# Redesigning a minibinder for an LpdD-like protein

The target is an LpdD-like chaperone-like domain-containing protein from Eubacteriales.

Target sequence: MDLEVKVGSAPCAVRLILTTTQGRGLCGFLTGGEAHVGGVAYAVPRPKSSGEGLIADLSTICGPGHKDVYAAQTVAKQLCLATNETVCICAGLHLDHASQAQIKEMMDNCTQAAQQAAEAYKKMGGQ

Starting binder sequence: QQYYGDEPADREAMKAEAREALEEKRKTASPEDMAVLEELFQKFMNNPNDQDLAEDFMFVGWN

Predicted complex (target, then binder):
Amino acid sequence: MDLEVKVGSAPCAVRLILTTTQGRGLCGFLTGGEAHVGGVAYAVPRPKSSGEGLIADLSTICGPGHKDVYAAQTVAKQLCLATNETVCICAGLHLDHASQAQIKEMMDNCTQAAQQAAEAYKKMGGQ
Amino acid sequence: QQYYGDEPADREAMKAEAREALEEKRKTASPEDMAVLEELFQKFMNNPNDQDLAEDFMFVGWN
């Protein structure tokens, strides 16, 4: 079962496609601009050693330039903490000749895509 | 058991990487682009335990 979330408008629009399971994890592809395989984040929910709340244990794989891994981390962490499920996100985001303001807008859209995806998933009963 | 952002050494490494990214961008970025980067950098440095601010800066700074 797949979820698709789109946030923003060209050229800074982002798209997140999630494959869901029956509560045994989420796997997604986060893209914007020229889609590619740039970075991967794997987040596992764990009770904090203090005993209160969750932490996302992150593992990452970086492509050249390191940038996409940060978007993958943010989305994987947010989904993991929101759903209490293991999450794997691949991210590939690229705009030719982008200003730093456009790149920041794209990152904000990634964060909003994670939030919208978590809310959509919960409404589907994908607990 | 901690993987991201909890250890003092990890926070110092992130601050060092952020400074490196900012200085590399200063070599080529326009004043307008530098203003965006410096705002994100200050937000991160003012709240260095906020992983989301670190990730915001790093994504923008290494682009």
């Amino acid at each position: 079962m797949d979820l698709e979330v789109k946030v923003g408008s060209a050229p800074c629009a982002v798209r997140l496609i999630l494959t869901t399971t029956q509560g045994r994890g989420l796997c997604g592809f986060l893209t914007g601009g020229e889609a590619h395989v740039g970075g991967v984040a794997y987040a596992v929910p764990r009770p904090k050693s203090s005993g209160e709340g969750l932490i996302a244990d992150l593992s990452t794989i970086c492509g050249p330039g390191h940038k996409d891994v940060y978007a993958a981390q943010t989305v994987a962490k947010q989904l993991c903490l929101a759903t209490n499920e293991t999450v794997c996100i691949c991210a590939g985001l690229h705009l030719d000749h982008a200003s730093q303001a456009q790149i920041k807008e794209m990152m904000d859209n990634c964060t909003q895509a994670a939030q919208q995806a978590a809310e959509a998933y919960k409404k589907m009963g994908g607990q | 058991q901690q993987y991201y952002g909890d250890e003092p050494a990890d926070r110092e490494a992130m601050k060092a990487e952020a400074r490196e990214a900012l200085e590399e961008k200063r070599k080529t970025a326009s004043p307008e682009d530098m203003a965006v980067l410096e705002e994100l950098f200050q937000k991160f440095m003012n709240n260095p335990n906020d992983q989301d601010l670190a990730e915001d800066f790093m994504f923008v700074g290494w682009n």

Nothing here is measured: every structure and outcome is a computed prediction.

Trial 1. The starting design is the first parent. Its Leu40 rests against target Lys104, and its Asp52 forms a salt bridge with target Lys77. Which way does binding move with Leu40 to Tyr and Asp52 to Gln? Prediction: downward. The variant has no reliable placement on the target. The bulkier ring, the lost charge or both could be responsible.

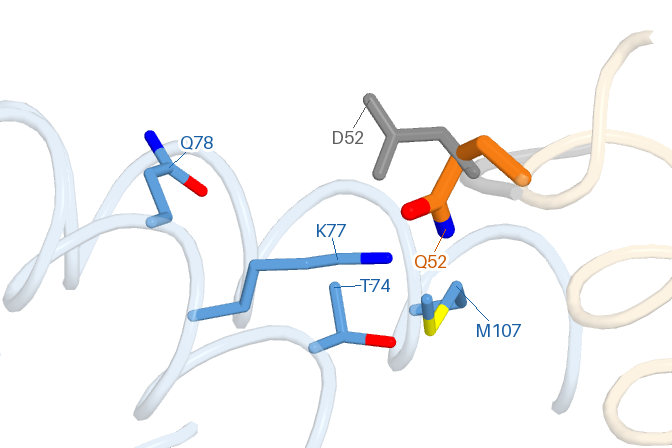
Asp52 to Gln near target Thr74, Lys77 and Gln78, with the old side chain gray, the new one orange and target residues blue. The close-ups each come from a single predicted structure, whose polar contacts are dashed; the description keeps to bonds found in a majority of the models.

Trial 2. Binder Glu55 hydrogen-bonds to target Gln73 and Thr74 and pairs with the charge of Lys77. Can the Glu55 to Phe variant out-bind the parent? Prediction: no, it falls short. Its position on the target is uncertain. In this parent, the ring may not make up for the polar contacts it removes.

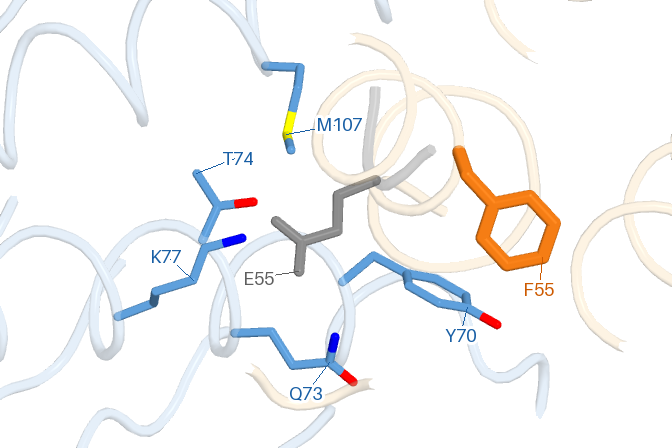
Glu55 to Phe, overlaid on the parent's pose, with target Tyr70, Gln73, Thr74 and Lys77.

Trial 3. Binder Leu37 touches target Gln100, while binder Phe59 nestles among target Lys67, Ala71, Leu93, Ile103 and Met107. Does the binder attach better after Leu37 to Thr and Phe59 to Trp? Prediction: no, it attaches less well. No dependable complex emerges. Tryptophan may overfill that largely hydrophobic pocket, though the shorter, more polar threonine could also be at fault.

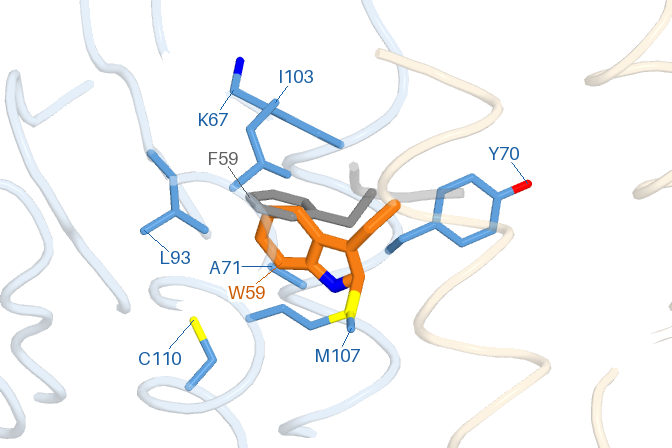
Phe59 to Trp among target Lys67, Ala71, Leu93, Ile103 and Met107.

Trial 4. Binder Asp6, in a loop, grazes target Ile55, and binder Asp33 hydrogen-bonds to the backbone of target Gln100. What is the call on Asp6 to Lys with Asp33 to Gln: keep, cut or indifferent? Prediction: cut; binding worsens. The binding geometry is unresolved. Glutamine may be too long for the backbone bond, or the loop may tolerate charge reversal poorly.

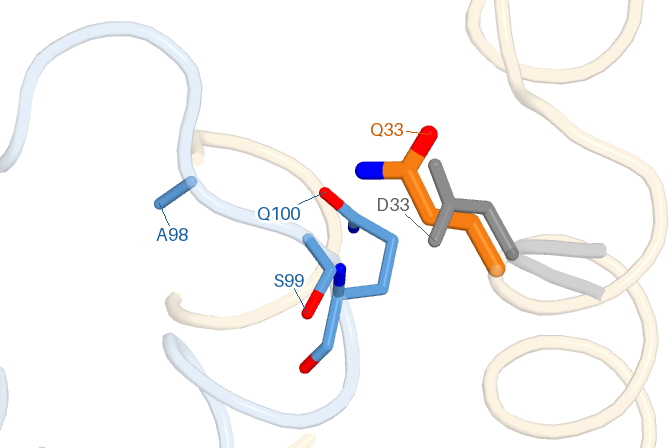
Asp33 to Gln, overlaid on the parent's pose, with target Ala98, Ser99 and Gln100.

Trial 5. Binder Glu55 makes polar contacts with target Gln73, Thr74 and Lys77, while binder Trp62 only brushes target Lys67 and Tyr70. Is a variant with Glu55 to Phe and Trp62 to Leu worse at binding than the parent? Prediction: no, it is far better, and it becomes the parent. Phe55 lies against target Leu58, Tyr70, Gln73 and Thr74, Leu62 settles onto target Lys67 and Tyr70, and binder Val36 now reaches target Lys104. Since Phe55 alone loses ground in trial 2, Leu62 makes the difference here, perhaps by letting the binder's third helix seat more snugly. Leu62 is not tested without Phe55.

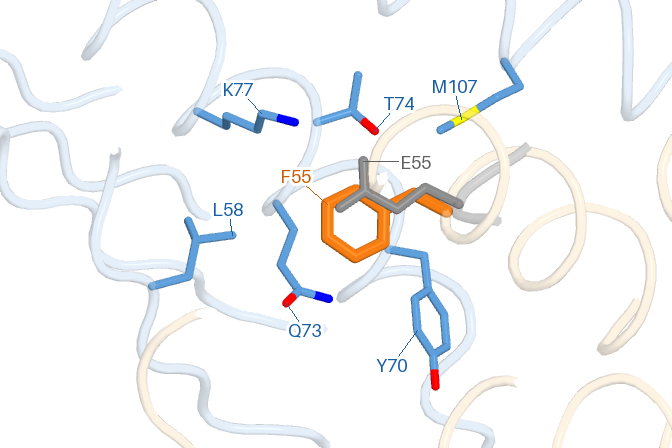
Glu55 to Phe with target Leu58, Tyr70, Gln73 and Thr74.

Trial 6. Binder Tyr4 lightly touches target Leu58, and binder Val36 fits against target Gln100, Ala101 and Lys104. Where does binding go with Tyr4 to Leu and Val36 to His? Prediction: sharply downward. The binder cannot be placed with confidence. Histidine may be too large and polar for valine's niche, although the loop substitution could contribute.

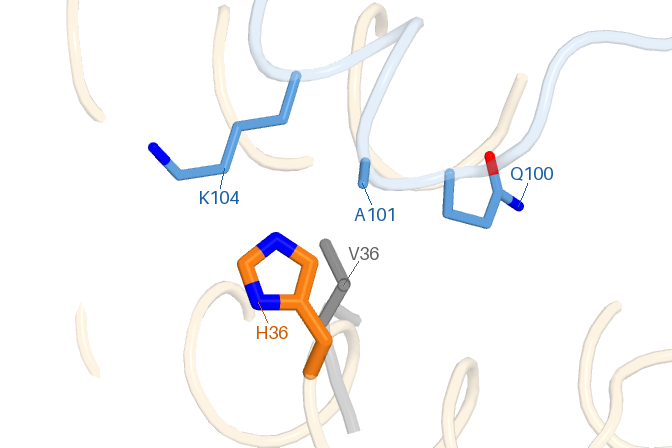
Val36 to His, overlaid on the parent's pose, with target Gln100, Ala101 and Lys104.

Trial 7. Binder Leu40 leans on target Lys104, and binder Leu62 on target Lys67 and Tyr70. Can a variant with Leu40 to Gln and Leu62 to Asn out-bind the parent? Prediction: no, it falls far short. No trustworthy arrangement appears. Lysine's hydrocarbon stem and tyrosine's ring offer greasy surfaces, which probably suit leucines better than polar amides.

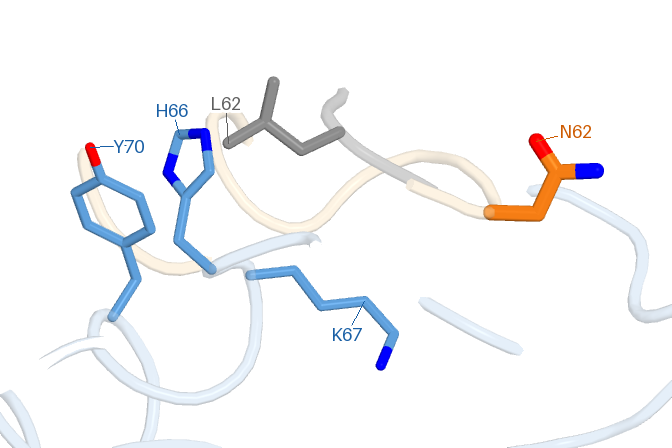
Leu62 to Asn, overlaid on the parent's pose, with target His66, Lys67 and Tyr70.

Trial 8. Binder Gln2 skims target Thr60, and binder Gly5 has no lasting target contact. Does the binder hold on better after Gln2 to Ser and Gly5 to Asn? Prediction: no, it holds far less well. Its placement becomes doubtful, and the parent's sparse contacts here do not explain why. The loop might need glycine's backbone freedom.

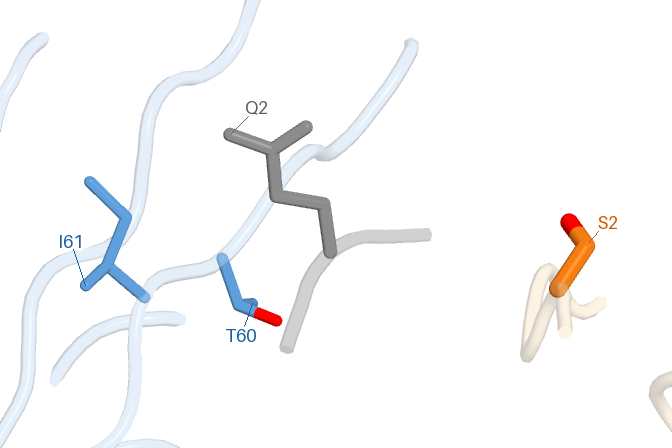
Gln2 to Ser, overlaid on the parent's pose, with target Thr60 and Ile61.

Trial 9. Binder Asp56 makes glancing contact with target Met107, while binder Gly61 has no consistent partner. Keep, cut or indifferent for Asp56 to Lys with Gly61 to Ala? Prediction: keep; binding improves, and both pass into the parent. Lys56 forms a salt bridge with target Asp108 and lies along Met107 and Lys104, despite the latter's like charge. Ala61 just reaches target Gln100. The new charge pair is a plausible reason, but alanine may also steady the helix.

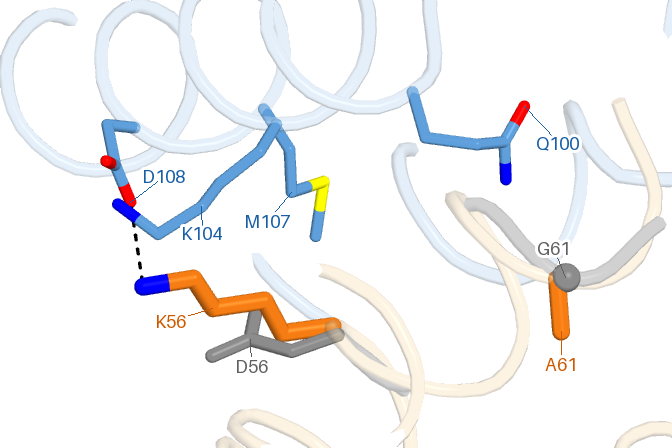
Asp56 to Lys and Gly61 to Ala with target Gln100, Lys104, Met107 and Asp108.

Trial 10. Binder Glu20 makes no stable contact with the target, while binder Asp33 touches target Gln100 and bonds to its backbone. Is binding worse with Glu20 to Ala and Asp33 to Asn? Prediction: no, it is about equivalent, and the parent stays. Ala20 remains uninvolved, and Asn33 preserves aspartate's contacts. Shape and hydrogen bonding seem to matter more than negative charge at position 33.

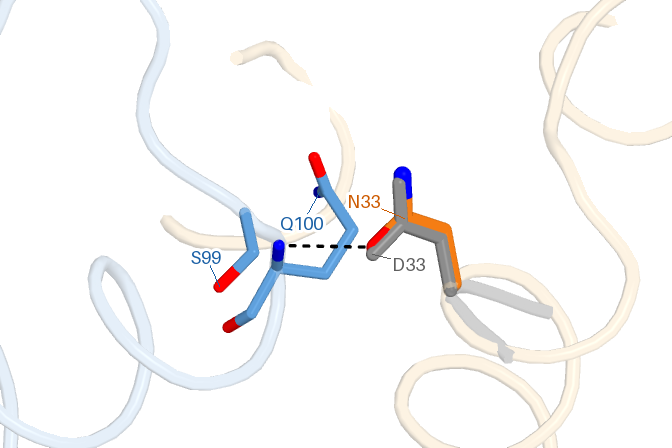
Asp33 to Asn with target Ser99 and Gln100.

Trial 11. Asp33 and Leu37, on the binder's second helix, both meet target Gln100. Which direction does binding take with Asp33 to Trp and Leu37 to Ile? Prediction: steeply downward. The complex has no reliable geometry. Bulky tryptophan is unlikely to reproduce aspartate's bond to the target backbone, and isoleucine's different branching may also disturb the fit.

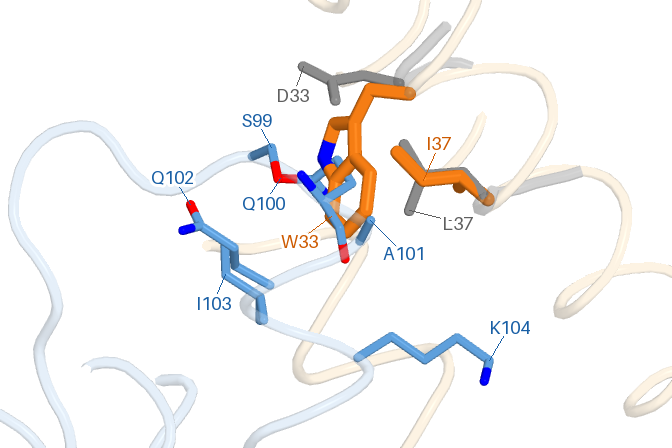
Asp33 to Trp and Leu37 to Ile, overlaid on the parent's pose, with target Ser99 through Lys104.

Trial 12. The parent still holds target Gln100 with Asp33 and Leu37. Can a variant with Asp33 to Glu and Leu37 to Phe out-bind it? Prediction: no, it falls well short. Both new residues touch Gln100, but position 33 loses its hydrogen bond. Binder Val60 also lets go of target Gln100, and binder Val36 of target Ala101. The larger side chains may wedge this patch apart, outweighing a new hydrogen bond from binder Asp52 to target Gln78.

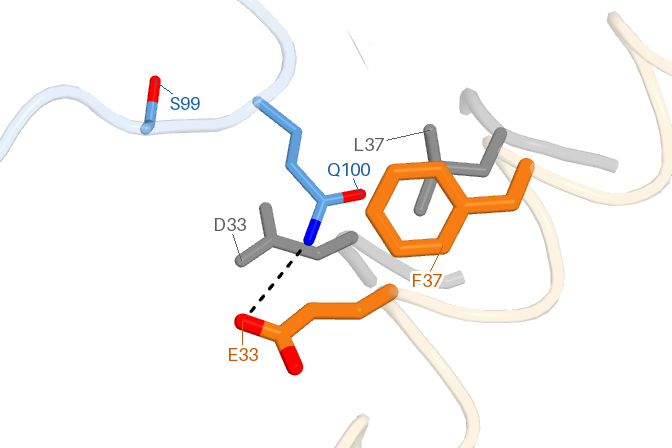
Asp33 to Glu and Leu37 to Phe with target Ser99 and Gln100.

Trial 13. Binder Phe55 spans target Leu58, Tyr70, Gln73 and Thr74. Does the binder attach better after Phe55 to Ile? Prediction: no, it attaches much less well. Ile55 keeps Tyr70 and Gln73 but misses Leu58 and Thr74. Binder Phe59 gains contact with target Tyr70, while binder Lys56 leaves target Met107 and binder Gln2 loses a backbone hydrogen bond to target Thr60. Hydrophobicity alone seems insufficient without the ring's reach and flat shape.

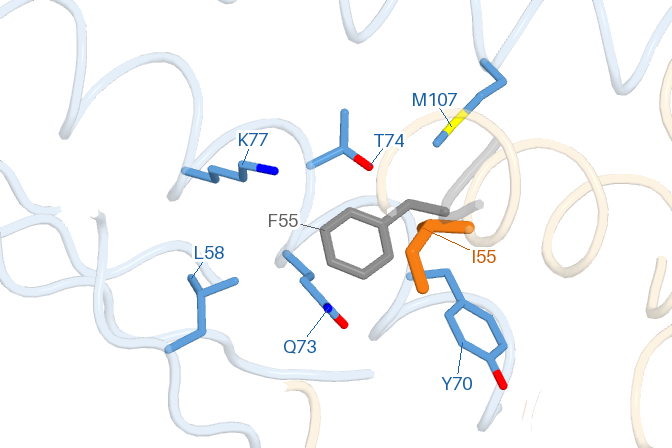
Phe55 to Ile with target Leu58, Tyr70, Gln73 and Thr74.

Trial 14. Binder Glu7 sits in a loop, with no persistent target contact. What is the call on Glu7 to Asp: keep, cut or indifferent? Prediction: keep; binding improves, making this the parent. Asp7 has no regular partner either, but its neighbors rearrange. Binder Tyr3 pairs backbone to backbone with target Leu58, the backbone of binder Gly5 bonds to target Asp57, and binder Asp6 forms a salt bridge with target Arg46. Hydrogen bonds from binder Gln2 to target Thr60 and binder Gln51 to target Lys77 disappear. The shorter side chain probably acts indirectly, through the loop's shape.

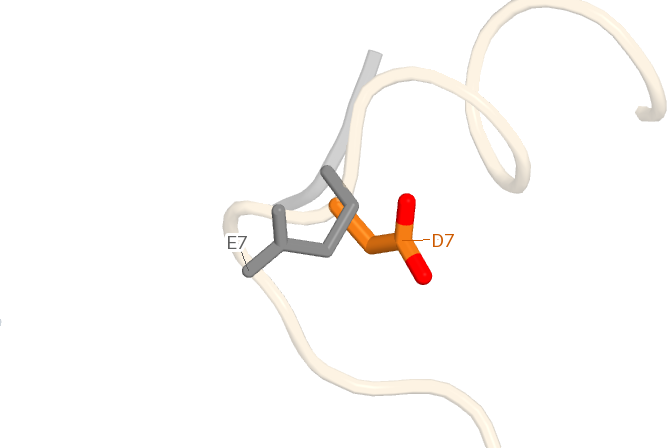
Glu7 to Asp, with no target residue near enough to draw.

Trial 15. Binder Leu40 lies against target Lys104. Is the Leu40 to Gly variant worse at binding than the parent? Prediction: yes, far worse. Gly40 cannot maintain the contact. Losing the side chain likely costs hydrophobic packing, and glycine may also loosen the second helix.

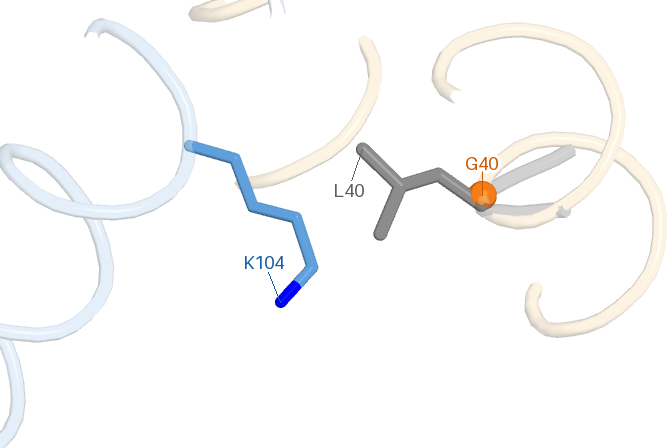
Leu40 to Gly with target Lys104.

Trial 16. Lys25, on the binder's first helix, scarcely reaches target Gln100. Which way does binding move with Lys25 to Arg? Prediction: downward. Arg25 gains a hydrogen bond to Gln100, so the contacts do not explain the decline. An added bond does not guarantee a better design.

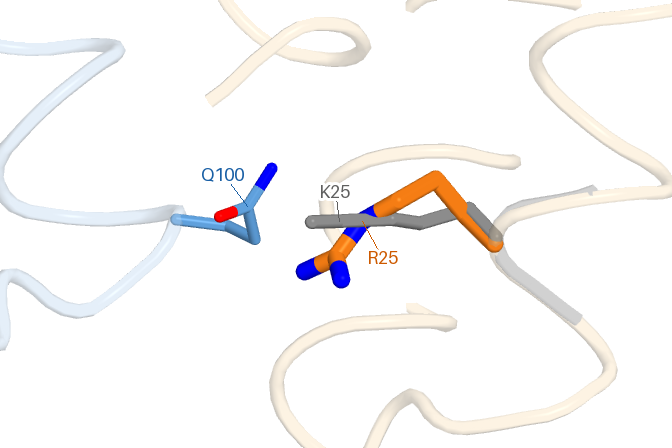
Lys25 to Arg with target Gln100.

Trial 17. The ring of binder Phe55 covers target Leu58, Tyr70, Gln73 and Thr74. Can the Phe55 to Ala variant out-bind the parent? Prediction: no, it falls short. Like isoleucine, alanine retains only Tyr70 and Gln73. Binder Gln51 regains its bond to target Lys77, but binder Gln1, Tyr3 and Gly5 lose their backbone bonds to target Thr60, Leu58 and Asp57. The ring may both fill its own site and help seat the binder's N-terminal segment.

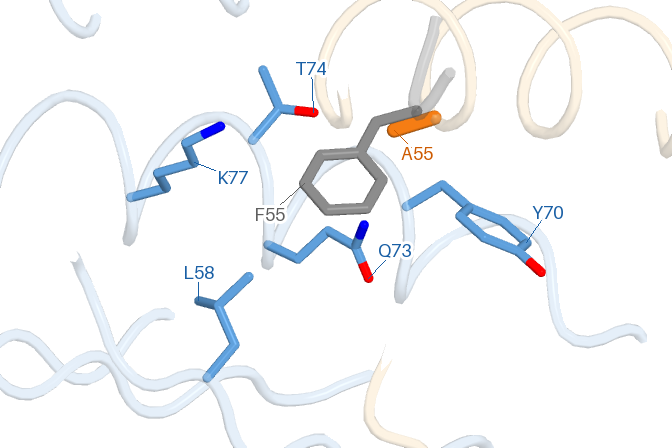
Phe55 to Ala with target Leu58, Tyr70, Gln73, Thr74 and Lys77.

Trial 18. Binder Asp33 bonds to the backbone of target Gln100, while binder Lys56 pairs with target Asp108 and touches Lys104 and Met107. Does the binder attach better after Asp33 to Arg and Lys56 to Glu? Prediction: no, it attaches far less well. Its position is left uncertain. Glu56 may repel Asp108, and arginine may be too long for aspartate's site; the two effects cannot be separated.

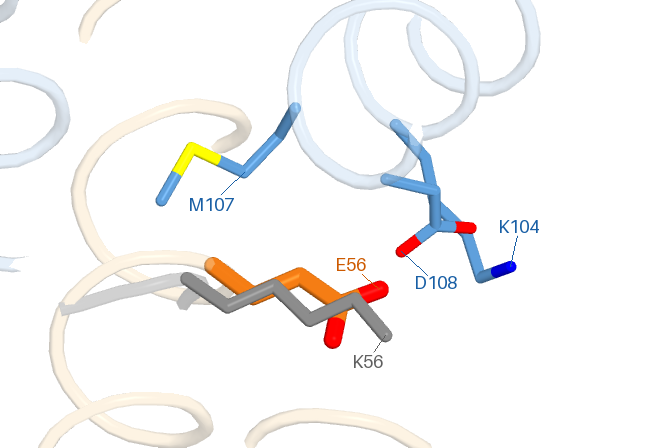
Lys56 to Glu, overlaid on the parent's pose, with target Lys104, Met107 and Asp108.

The best design comes from trial 14 and carries Glu7 to Asp, Glu55 to Phe, Asp56 to Lys, Gly61 to Ala and Trp62 to Leu. It is predicted to bind far better than the starting design, with a confidently modelled interface.

Final binder sequence: QQYYGDDPADREAMKAEAREALEEKRKTASPEDMAVLEELFQKFMNNPNDQDLAFKFMFVALN

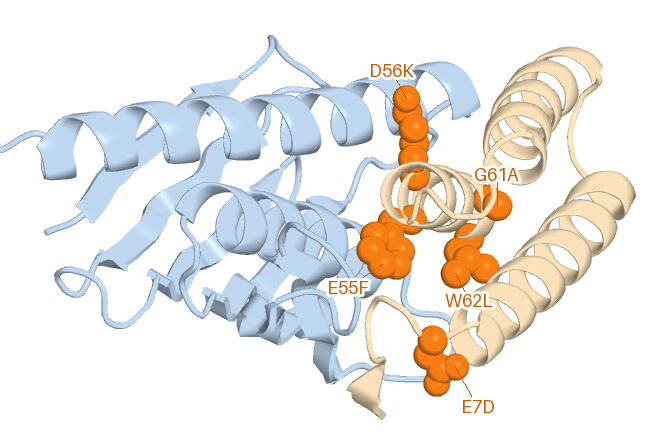
The final complex, with the target pale blue, the binder pale orange and side chains that differ from the start as orange spheres.

Against this target, the predictions favor a third helix with a closely fitted hydrophobic face. That means a ring at binder position 55 reaching target Leu58 and Thr74, together with leucine at 62 against target Lys67 and Tyr70, and Phe59 in the pocket lined by target Leu93, Ile103 and Met107. Complementary charges flank this face: binder Asp52 meets target Lys77, and binder Lys56, which arrives alongside Ala61, meets target Asp108.

Around target Gln100 and Lys104, they favor a short hydrogen-bonding residue at binder position 33, either Asp or Asn, and the aliphatic side chains of binder Val36, Leu37, Leu40 and Val60. Near the binder's N-terminus, they favor Asp7 in a loop that allows backbone pairing with the target's strand.

The substitutions to avoid, by the same predictions, are shrinking binder Phe55, stripping Leu40 to glycine and putting arginine at 25. Larger residues at 33, 36, 37 or 59, polar amides at 40 or 62, asparagine at 5 and an acid at 56 also look unfavorable, though that evidence comes only from paired substitutions.